# Nanobody substitutions against a DUF1476 domain-containing protein

The target is a DUF1476 domain-containing protein from Hyphomicrobiales.

Target sequence: MSALKKRARALEDEFAYQQEFMFKAQARRNALLGLWAANTMHRPDGDAYARELAMADVGAPDGAFNRVRADLRSAGVDCPDEELRDRMVVMLKDVARDMRGY

Starting nanobody, numbered sequentially along the chain: QVQLQESGGGLVQAGGSLRLSCAASERLFNIETMGWFRQGPGKEREFAAAIYFLNNRTYYADSVKGRFTISRDNDKNTVYLQMNSLKPDDTAVYYCAASTEILPRNPDDPDVYDYWGQGTQVTVSS

Predicted starting complex, target first:
Amino acid sequence: MSALKKRARALEDEFAYQQEFMFKAQARRNALLGLWAANTMHRPDGDAYARELAMADVGAPDGAFNRVRADLRSAGVDCPDEELRDRMVVMLKDVARDMRGY
Amino acid sequence: QVQLQESGGGLVQAGGSLRLSCAASERLFNIETMGWFRQGPGKEREFAAAIYFLNNRTYYADSVKGRFTISRDNDKNTVYLQMNSLKPDDTAVYYCAASTEILPRNPDDPDVYDYWGQGTQVTVSS
């Protein structure tokens, strides 16, 4: 295999790793959001709620955000959209750091 | 090559204690659940304990509840099984197992686990 072909494969492998990493980080962030939201709403089914949220963005951008926003409103919990977005950003940063092991 | 590495097995007198460790390879960045299974002489492999990484919720087989404790390092993919009040019936090969599934519904189901260690022998003499 030529040196150019070896470099091209290495870049493709790195891109695939980064995409898988981010997909897993977002799924874990959504599960954590679900645990927090279920606790905030005093739901007895926290693990089940978090499990459902882990994949809520598949095929639906902002799926987890929209689900949590609607459920919090229905439960009478005051959480403005900006506050919920900020919480999700912080959670994703923390998840990514923990997954890297730094 | 080794993705899960168990240690801590051995020979112990009844009533004694052992602590098993299992370290997952750093390449396994997406482990979400780890557990321990065991297989005694002439028996089927059976569930012992599991821990979810997301919330540290733990699960135990009835046969080990109160005697065994599963735990993990929060910053590592390493789990421990503290085994106290050991009985001859605890004699088995103990297998570490790991899954990428977040909060699996059935952590006692071996089909949940994607990776398995080679096993470590625990022998409890009377």

All structures and binding effects described here are computed predictions, not laboratory measurements.

## The CDR loops along the target's helices

The first mutant changes the nanobody's Leu28 to Ala and Asn55 to Ser, and predicted binding is essentially unchanged. Neither side chain at CDR1 position 28 makes lasting contact with the target. In CDR2, serine keeps the hydrogen bond that asparagine makes to target Asp47, so the smaller polar group seems adequate. The starting design remains the current lead.

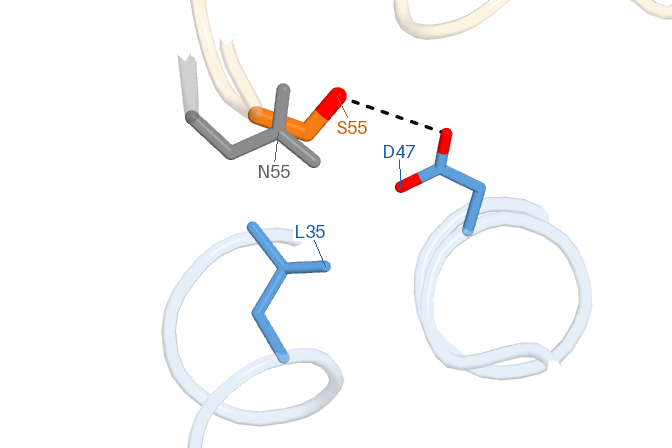
Asn55 to Ser near target Leu35 and Asp47, with the old side chain gray, the new one orange and target residues blue. Here and below, any dashes link polar atoms that lie close in one sampled model; the text goes by what most predictions agree on, which may be fewer bonds.

Leu103 to Phe, in CDR3, gives a predicted loss. The backbone hydrogen bond to target Arg51 survives, but the side chain leaves target Asp47 for Leu35 and Ala50. The nanobody's Leu54 loses its own contact with Leu35, and Asn55 its bond to Asp47, suggesting that the ring crowds CDR2.

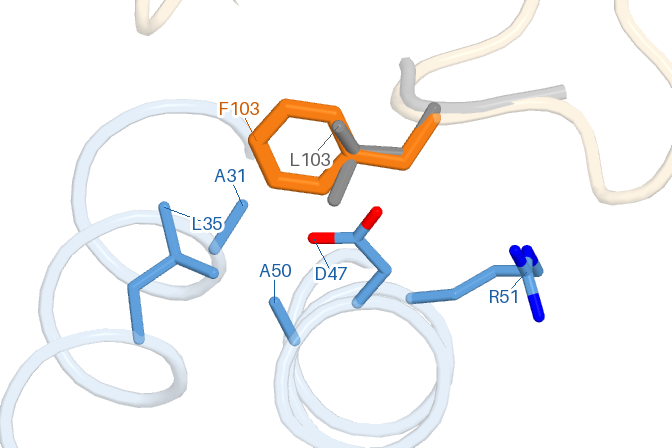
Leu103 to Phe with target Ala31, Leu35, Asp47, Ala50 and Arg51.

Combining Glu32 to Tyr with Arg57 to Lys produces a large predicted loss. Lysine preserves the salt bridge to target Asp47. Tyrosine still lies against target Arg28 but cannot replace glutamate's salt bridge, and CDR3 sheds contacts with both target residues. The missing negative charge is the likelier cause, though the substitutions are not separated.

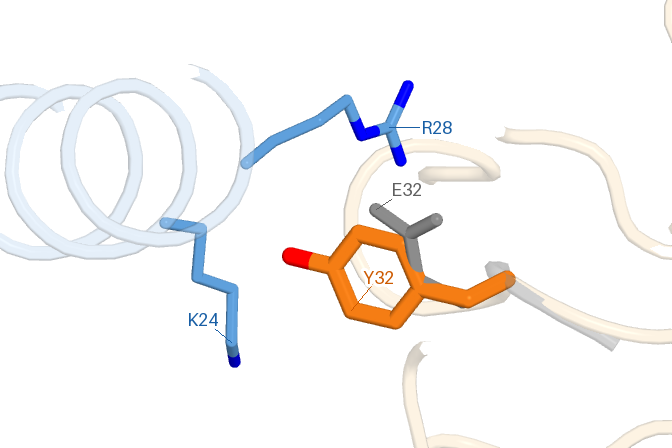
Glu32 to Tyr with target Lys24 and Arg28.

Changing Leu54 to Phe brings a predicted loss. This CDR2 leucine rests against target Arg28 and the hydrophobic patch of Ala31, Leu32 and Leu35. Phenylalanine keeps the patch and reaches Ala50, but gives up Arg28. Both residues are hydrophobic, so shape probably makes the difference.

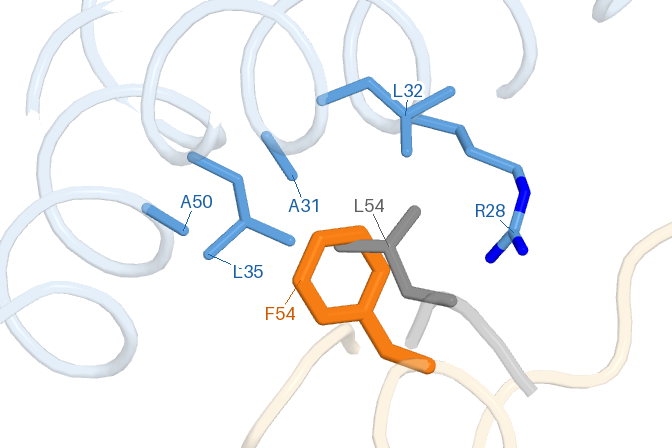
Leu54 to Phe with target Arg28, Ala31, Leu32, Leu35 and Ala50.

Asn30 to Ser together with Arg105 to Glu leaves predicted binding about level. Serine only grazes target Glu20 and Lys24, whereas asparagine sits against Lys24. In CDR3, glutamate removes a positive charge beside target Arg51 but hardly engages that residue, and the nanobody's Asn55 and Leu103 lose contact with target Asp47. Benefits and costs may cancel, and neither substitution is kept.

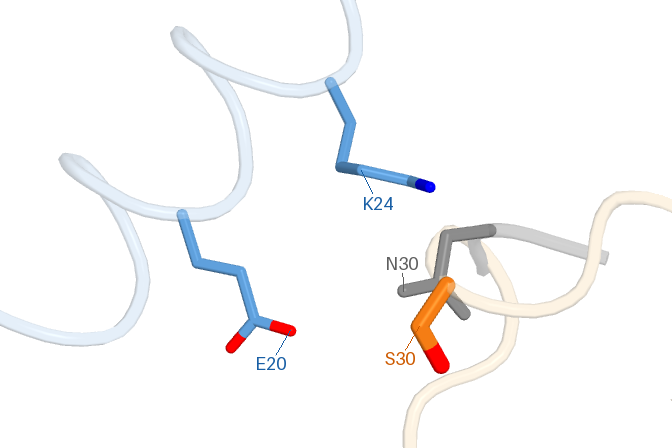
Asn30 to Ser with target Glu20 and Lys24.

## CDR1 and CDR2 at the hydrophobic patches

A mutant carrying Phe29 to Val and Arg105 to Trp shows a predicted loss. The CDR1 phenylalanine nestles among target Tyr17, Glu20, Phe21 and Met99, and the shorter valine holds none of them. Tryptophan does settle against target Arg51 without charge repulsion, so the vacated aromatic site is the more plausible explanation.

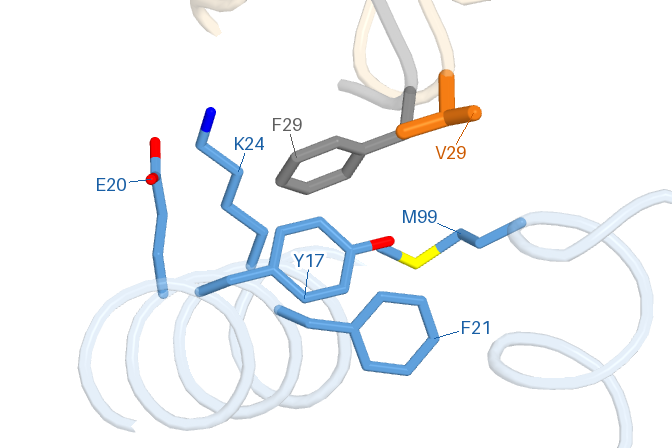
Phe29 to Val with target Tyr17, Glu20, Phe21, Lys24 and Met99.

With Tyr52 to Asp and Leu54 to Gln, the predicted loss is large. The nanobody can no longer be placed reliably, so its new contacts are unknown. Judging from the earlier complex, aspartate would bring a negative charge near target Asp47, which tyrosine only brushes, and glutamine would put a polar amide on the hydrophobic patch. Either could be costly.

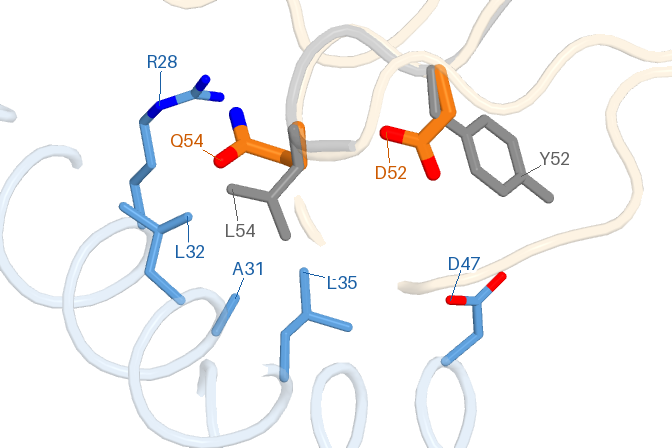
Leu54 to Gln and Tyr52 to Asp, laid onto the earlier design's pose, with target Arg28, Ala31, Leu32, Leu35 and Asp47.

## Around the target's Lys24 and Arg28

Glu32 to Asp, paired with Arg105 to Glu, yields a predicted gain. Glutamate at position 32 forms a salt bridge with target Arg28 alone, while aspartate bridges to both Lys24 and Arg28. The CDR1 backbone also gains hydrogen bonds, from Phe29 and Ile31 to target Arg28 and from Asn30 to target Lys24, as though the shorter acid lets the loop sit closer. Glu105 lies against target Arg51, replacing a like charge. Its earlier appearance in a neutral pair points toward Asp32, without isolating it. This mutant becomes the current lead.

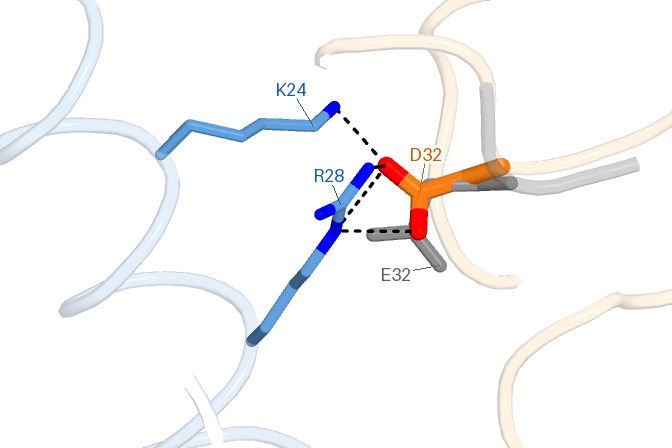
Glu32 to Asp with target Lys24 and Arg28.

Making Phe29 to Tyr and Asn55 to Ser on that background gives a predicted gain. Tyrosine keeps the ring against target Tyr17, Phe21 and Met99 and trades Glu20 for Tyr102. Serine retains the hydrogen bond to target Asp47 and now touches Leu35. Nearby, the nanobody's Tyr52 settles against Asp47, while Leu54 releases target Ala31 and Leu35. Serine made no evident difference in the first mutant, but could matter in this setting. Both substitutions join the current lead.

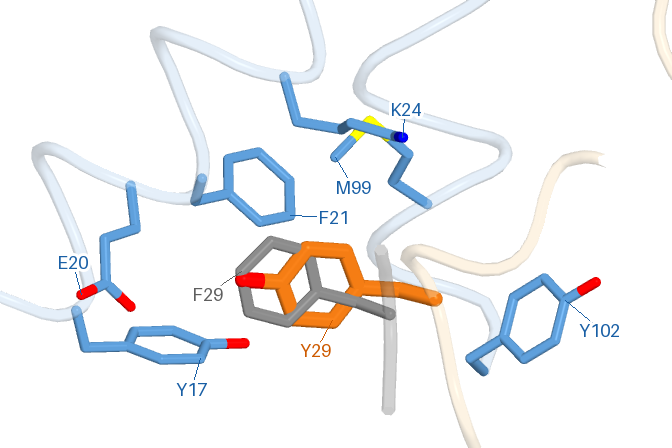
Phe29 to Tyr with target Tyr17, Glu20, Phe21, Lys24, Met99 and Tyr102.

Ile31 to Pro causes a large predicted loss. Isoleucine contributes through a backbone hydrogen bond to target Arg28, which proline lacks. Although the nanobody's Asn30 picks up a bond to Arg28, both it and Asp32 lose their polar links to target Lys24, and Tyr29 leaves target Met99. Proline's constrained backbone probably distorts the loop.

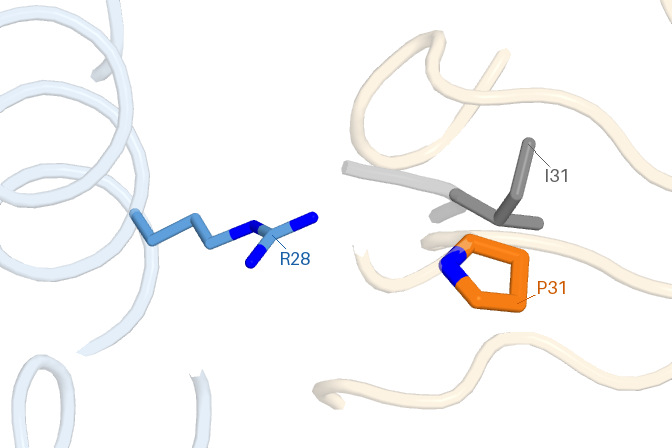
Ile31 to Pro with target Arg28.

## CDR2 at the target's Asp47, and the neighboring loops

For Arg57 to Ser, the result is a predicted gain. Arginine lies against target Asp47 and forms a salt bridge, which serine replaces with a hydrogen bond. The nanobody's Leu103 also comes to rest against target Arg51. An exposed salt bridge can be worth little once desolvation and the ordering of a long side chain are paid for, which may explain why a small hydroxyl serves better. Ser57 is carried into the current lead.

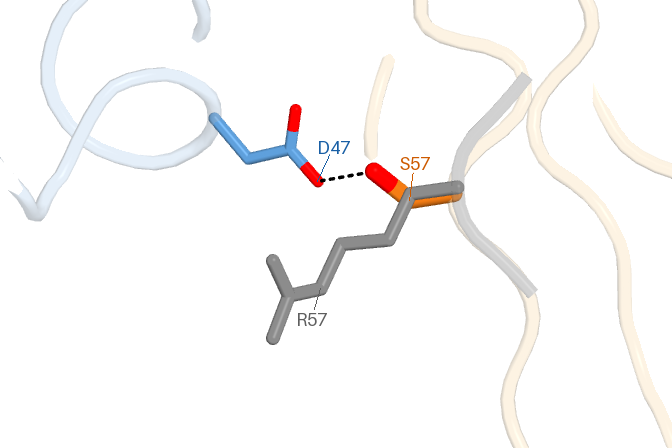
Arg57 to Ser with target Asp47.

Leu54 to Ile plus Ser55 to Thr comes out as a predicted loss. Isoleucine keeps target Arg28 and Leu32, and threonine keeps Leu35 and the bond to Asp47 while pressing closer to that residue. The missing contacts are elsewhere: the nanobody's Tyr52 leaves target Asp47, and Ile102 leaves target Lys24. Adjacent beta-branched residues may shift the loop, but the local contacts do not explain the result.

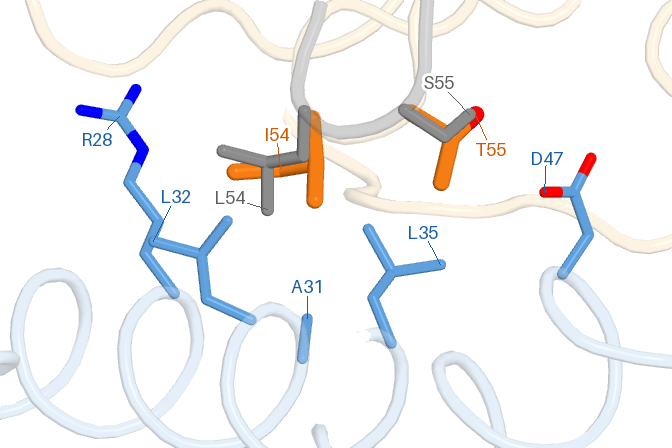
Leu54 to Ile and Ser55 to Thr with target Arg28, Ala31, Leu32, Leu35 and Asp47.

A predicted loss follows from Asp32 to Glu combined with Ile102 to Met. Glutamate keeps only the salt bridge to target Arg28, and methionine touches target Ala27 and Arg28, so both positions release Lys24. The nanobody's Tyr29 also loses target Phe21, Met99 and its backbone bond to Arg28. This fits a preference for the shorter acid, although methionine may share the cost.

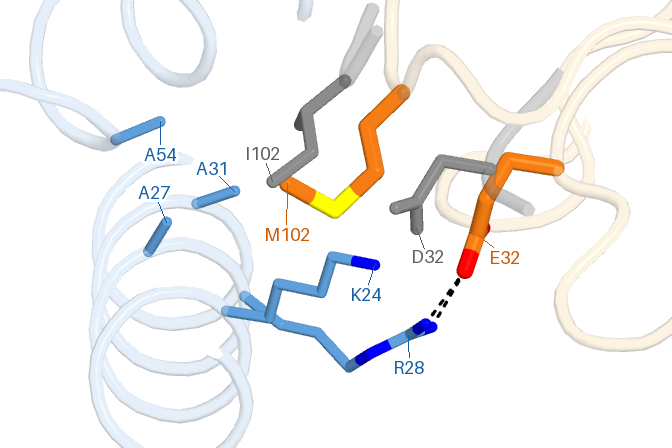
Ile102 to Met and Asp32 to Glu with target Lys24, Ala27, Arg28, Ala31 and Ala54.

Replacing Ser55 with Arg leads to a large predicted loss. Arginine forms a salt bridge with target Asp47 but abandons Leu35. The nanobody's Tyr52 and Ser57 both lose Asp47, and Ile102 loses target Lys24. The long side chain appears to gain its charge pair by displacing its neighbors.

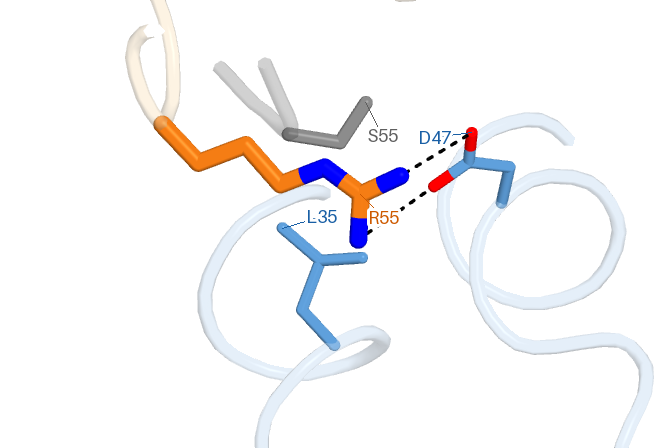
Ser55 to Arg with target Leu35 and Asp47.

## The CDR1 backbone and CDR2 position 54

Leu28 to Gly with Leu54 to Met registers a large predicted loss. Leucine 28 only skims target Tyr102, and glycine makes no persistent contact. Methionine extends position 54's reach from target Arg28 and Leu32 to Ala31 and Leu35. In CDR1, however, Asn30 and Ile31 lose their backbone bonds to the target, and Tyr29 loses target Phe21. Since alanine is tolerated at position 28 in the first mutant, glycine's flexibility may be loosening the loop, though methionine cannot be excluded.

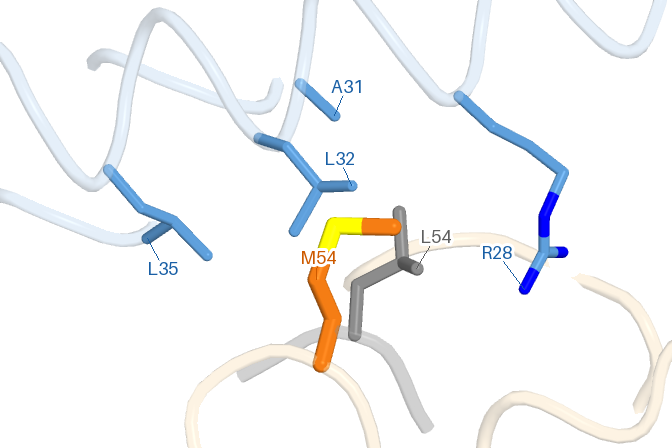
Leu54 to Met with target Arg28, Ala31, Leu32 and Leu35.

Ile31 to Pro, now made with Ser57 in place, gives a predicted loss. The backbone bond to target Arg28 again passes from position 31 to Asn30. This time the nanobody's Tyr29 loses target Phe21, Met99 and its own bond to Arg28. The penalty is smaller than before, but proline seems to disturb CDR1 on both backgrounds.

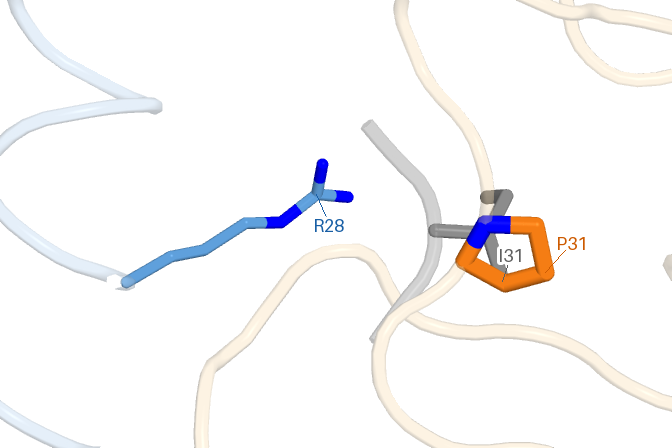
Ile31 to Pro with target Arg28.

## The complete interface

The best design overall is the current lead, carrying Phe29 to Tyr, Glu32 to Asp, Asn55 to Ser, Arg57 to Ser and Arg105 to Glu. It shows a large predicted gain over the start, and its interface is modelled with confidence.

Final sequence: QVQLQESGGGLVQAGGSLRLSCAASERLYNIDTMGWFRQGPGKEREFAAAIYFLSNSTYYADSVKGRFTISRDNDKNTVYLQMNSLKPDDTAVYYCAASTEILPENPDDPDVYDYWGQGTQVTVSS

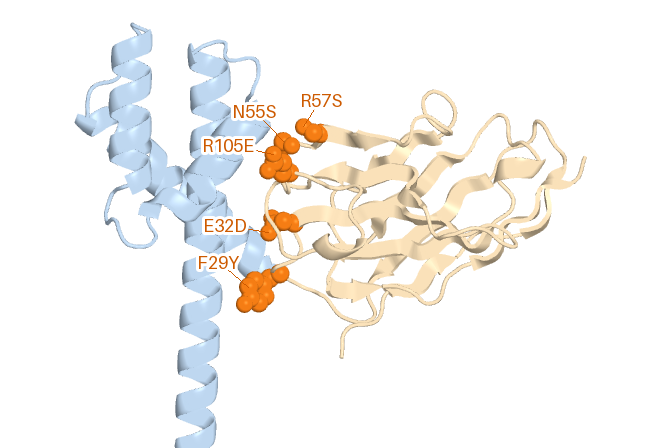
The whole final complex, with the target pale blue, the nanobody pale orange and side chains that differ from the start as orange spheres.

The predictions favor a binder that engages target Lys24 and Arg28 with a short acid at position 32, backbone hydrogen bonds from residues 29 to 31, and support from Thr100 and Ile102 in CDR3. They also favor an aromatic ring at position 29 against target Tyr17, Phe21, Met99 and Tyr102. Framework Lys76 adds a salt bridge to target Asp98, though its importance is untested.

In CDR2, the preferred arrangement is leucine at position 54 against target Arg28 and Leu32, with serines at 55 and 57 joining Tyr52 and Tyr59 around target Asp47. Beside target Arg51, leucine suits position 103 and glutamate is accommodated at 105.

The clearest things to avoid, each predicted to weaken binding on its own, are proline at 31, arginine at 55, and phenylalanine at 54 or 103. Paired substitutions also argue, less directly, against glycine at 28, a small side chain at 29, an uncharged residue at 32, an acid at 52 and a polar residue at 54. Across these predictions, a new contact is seldom worth having if it disturbs those made by neighboring residues.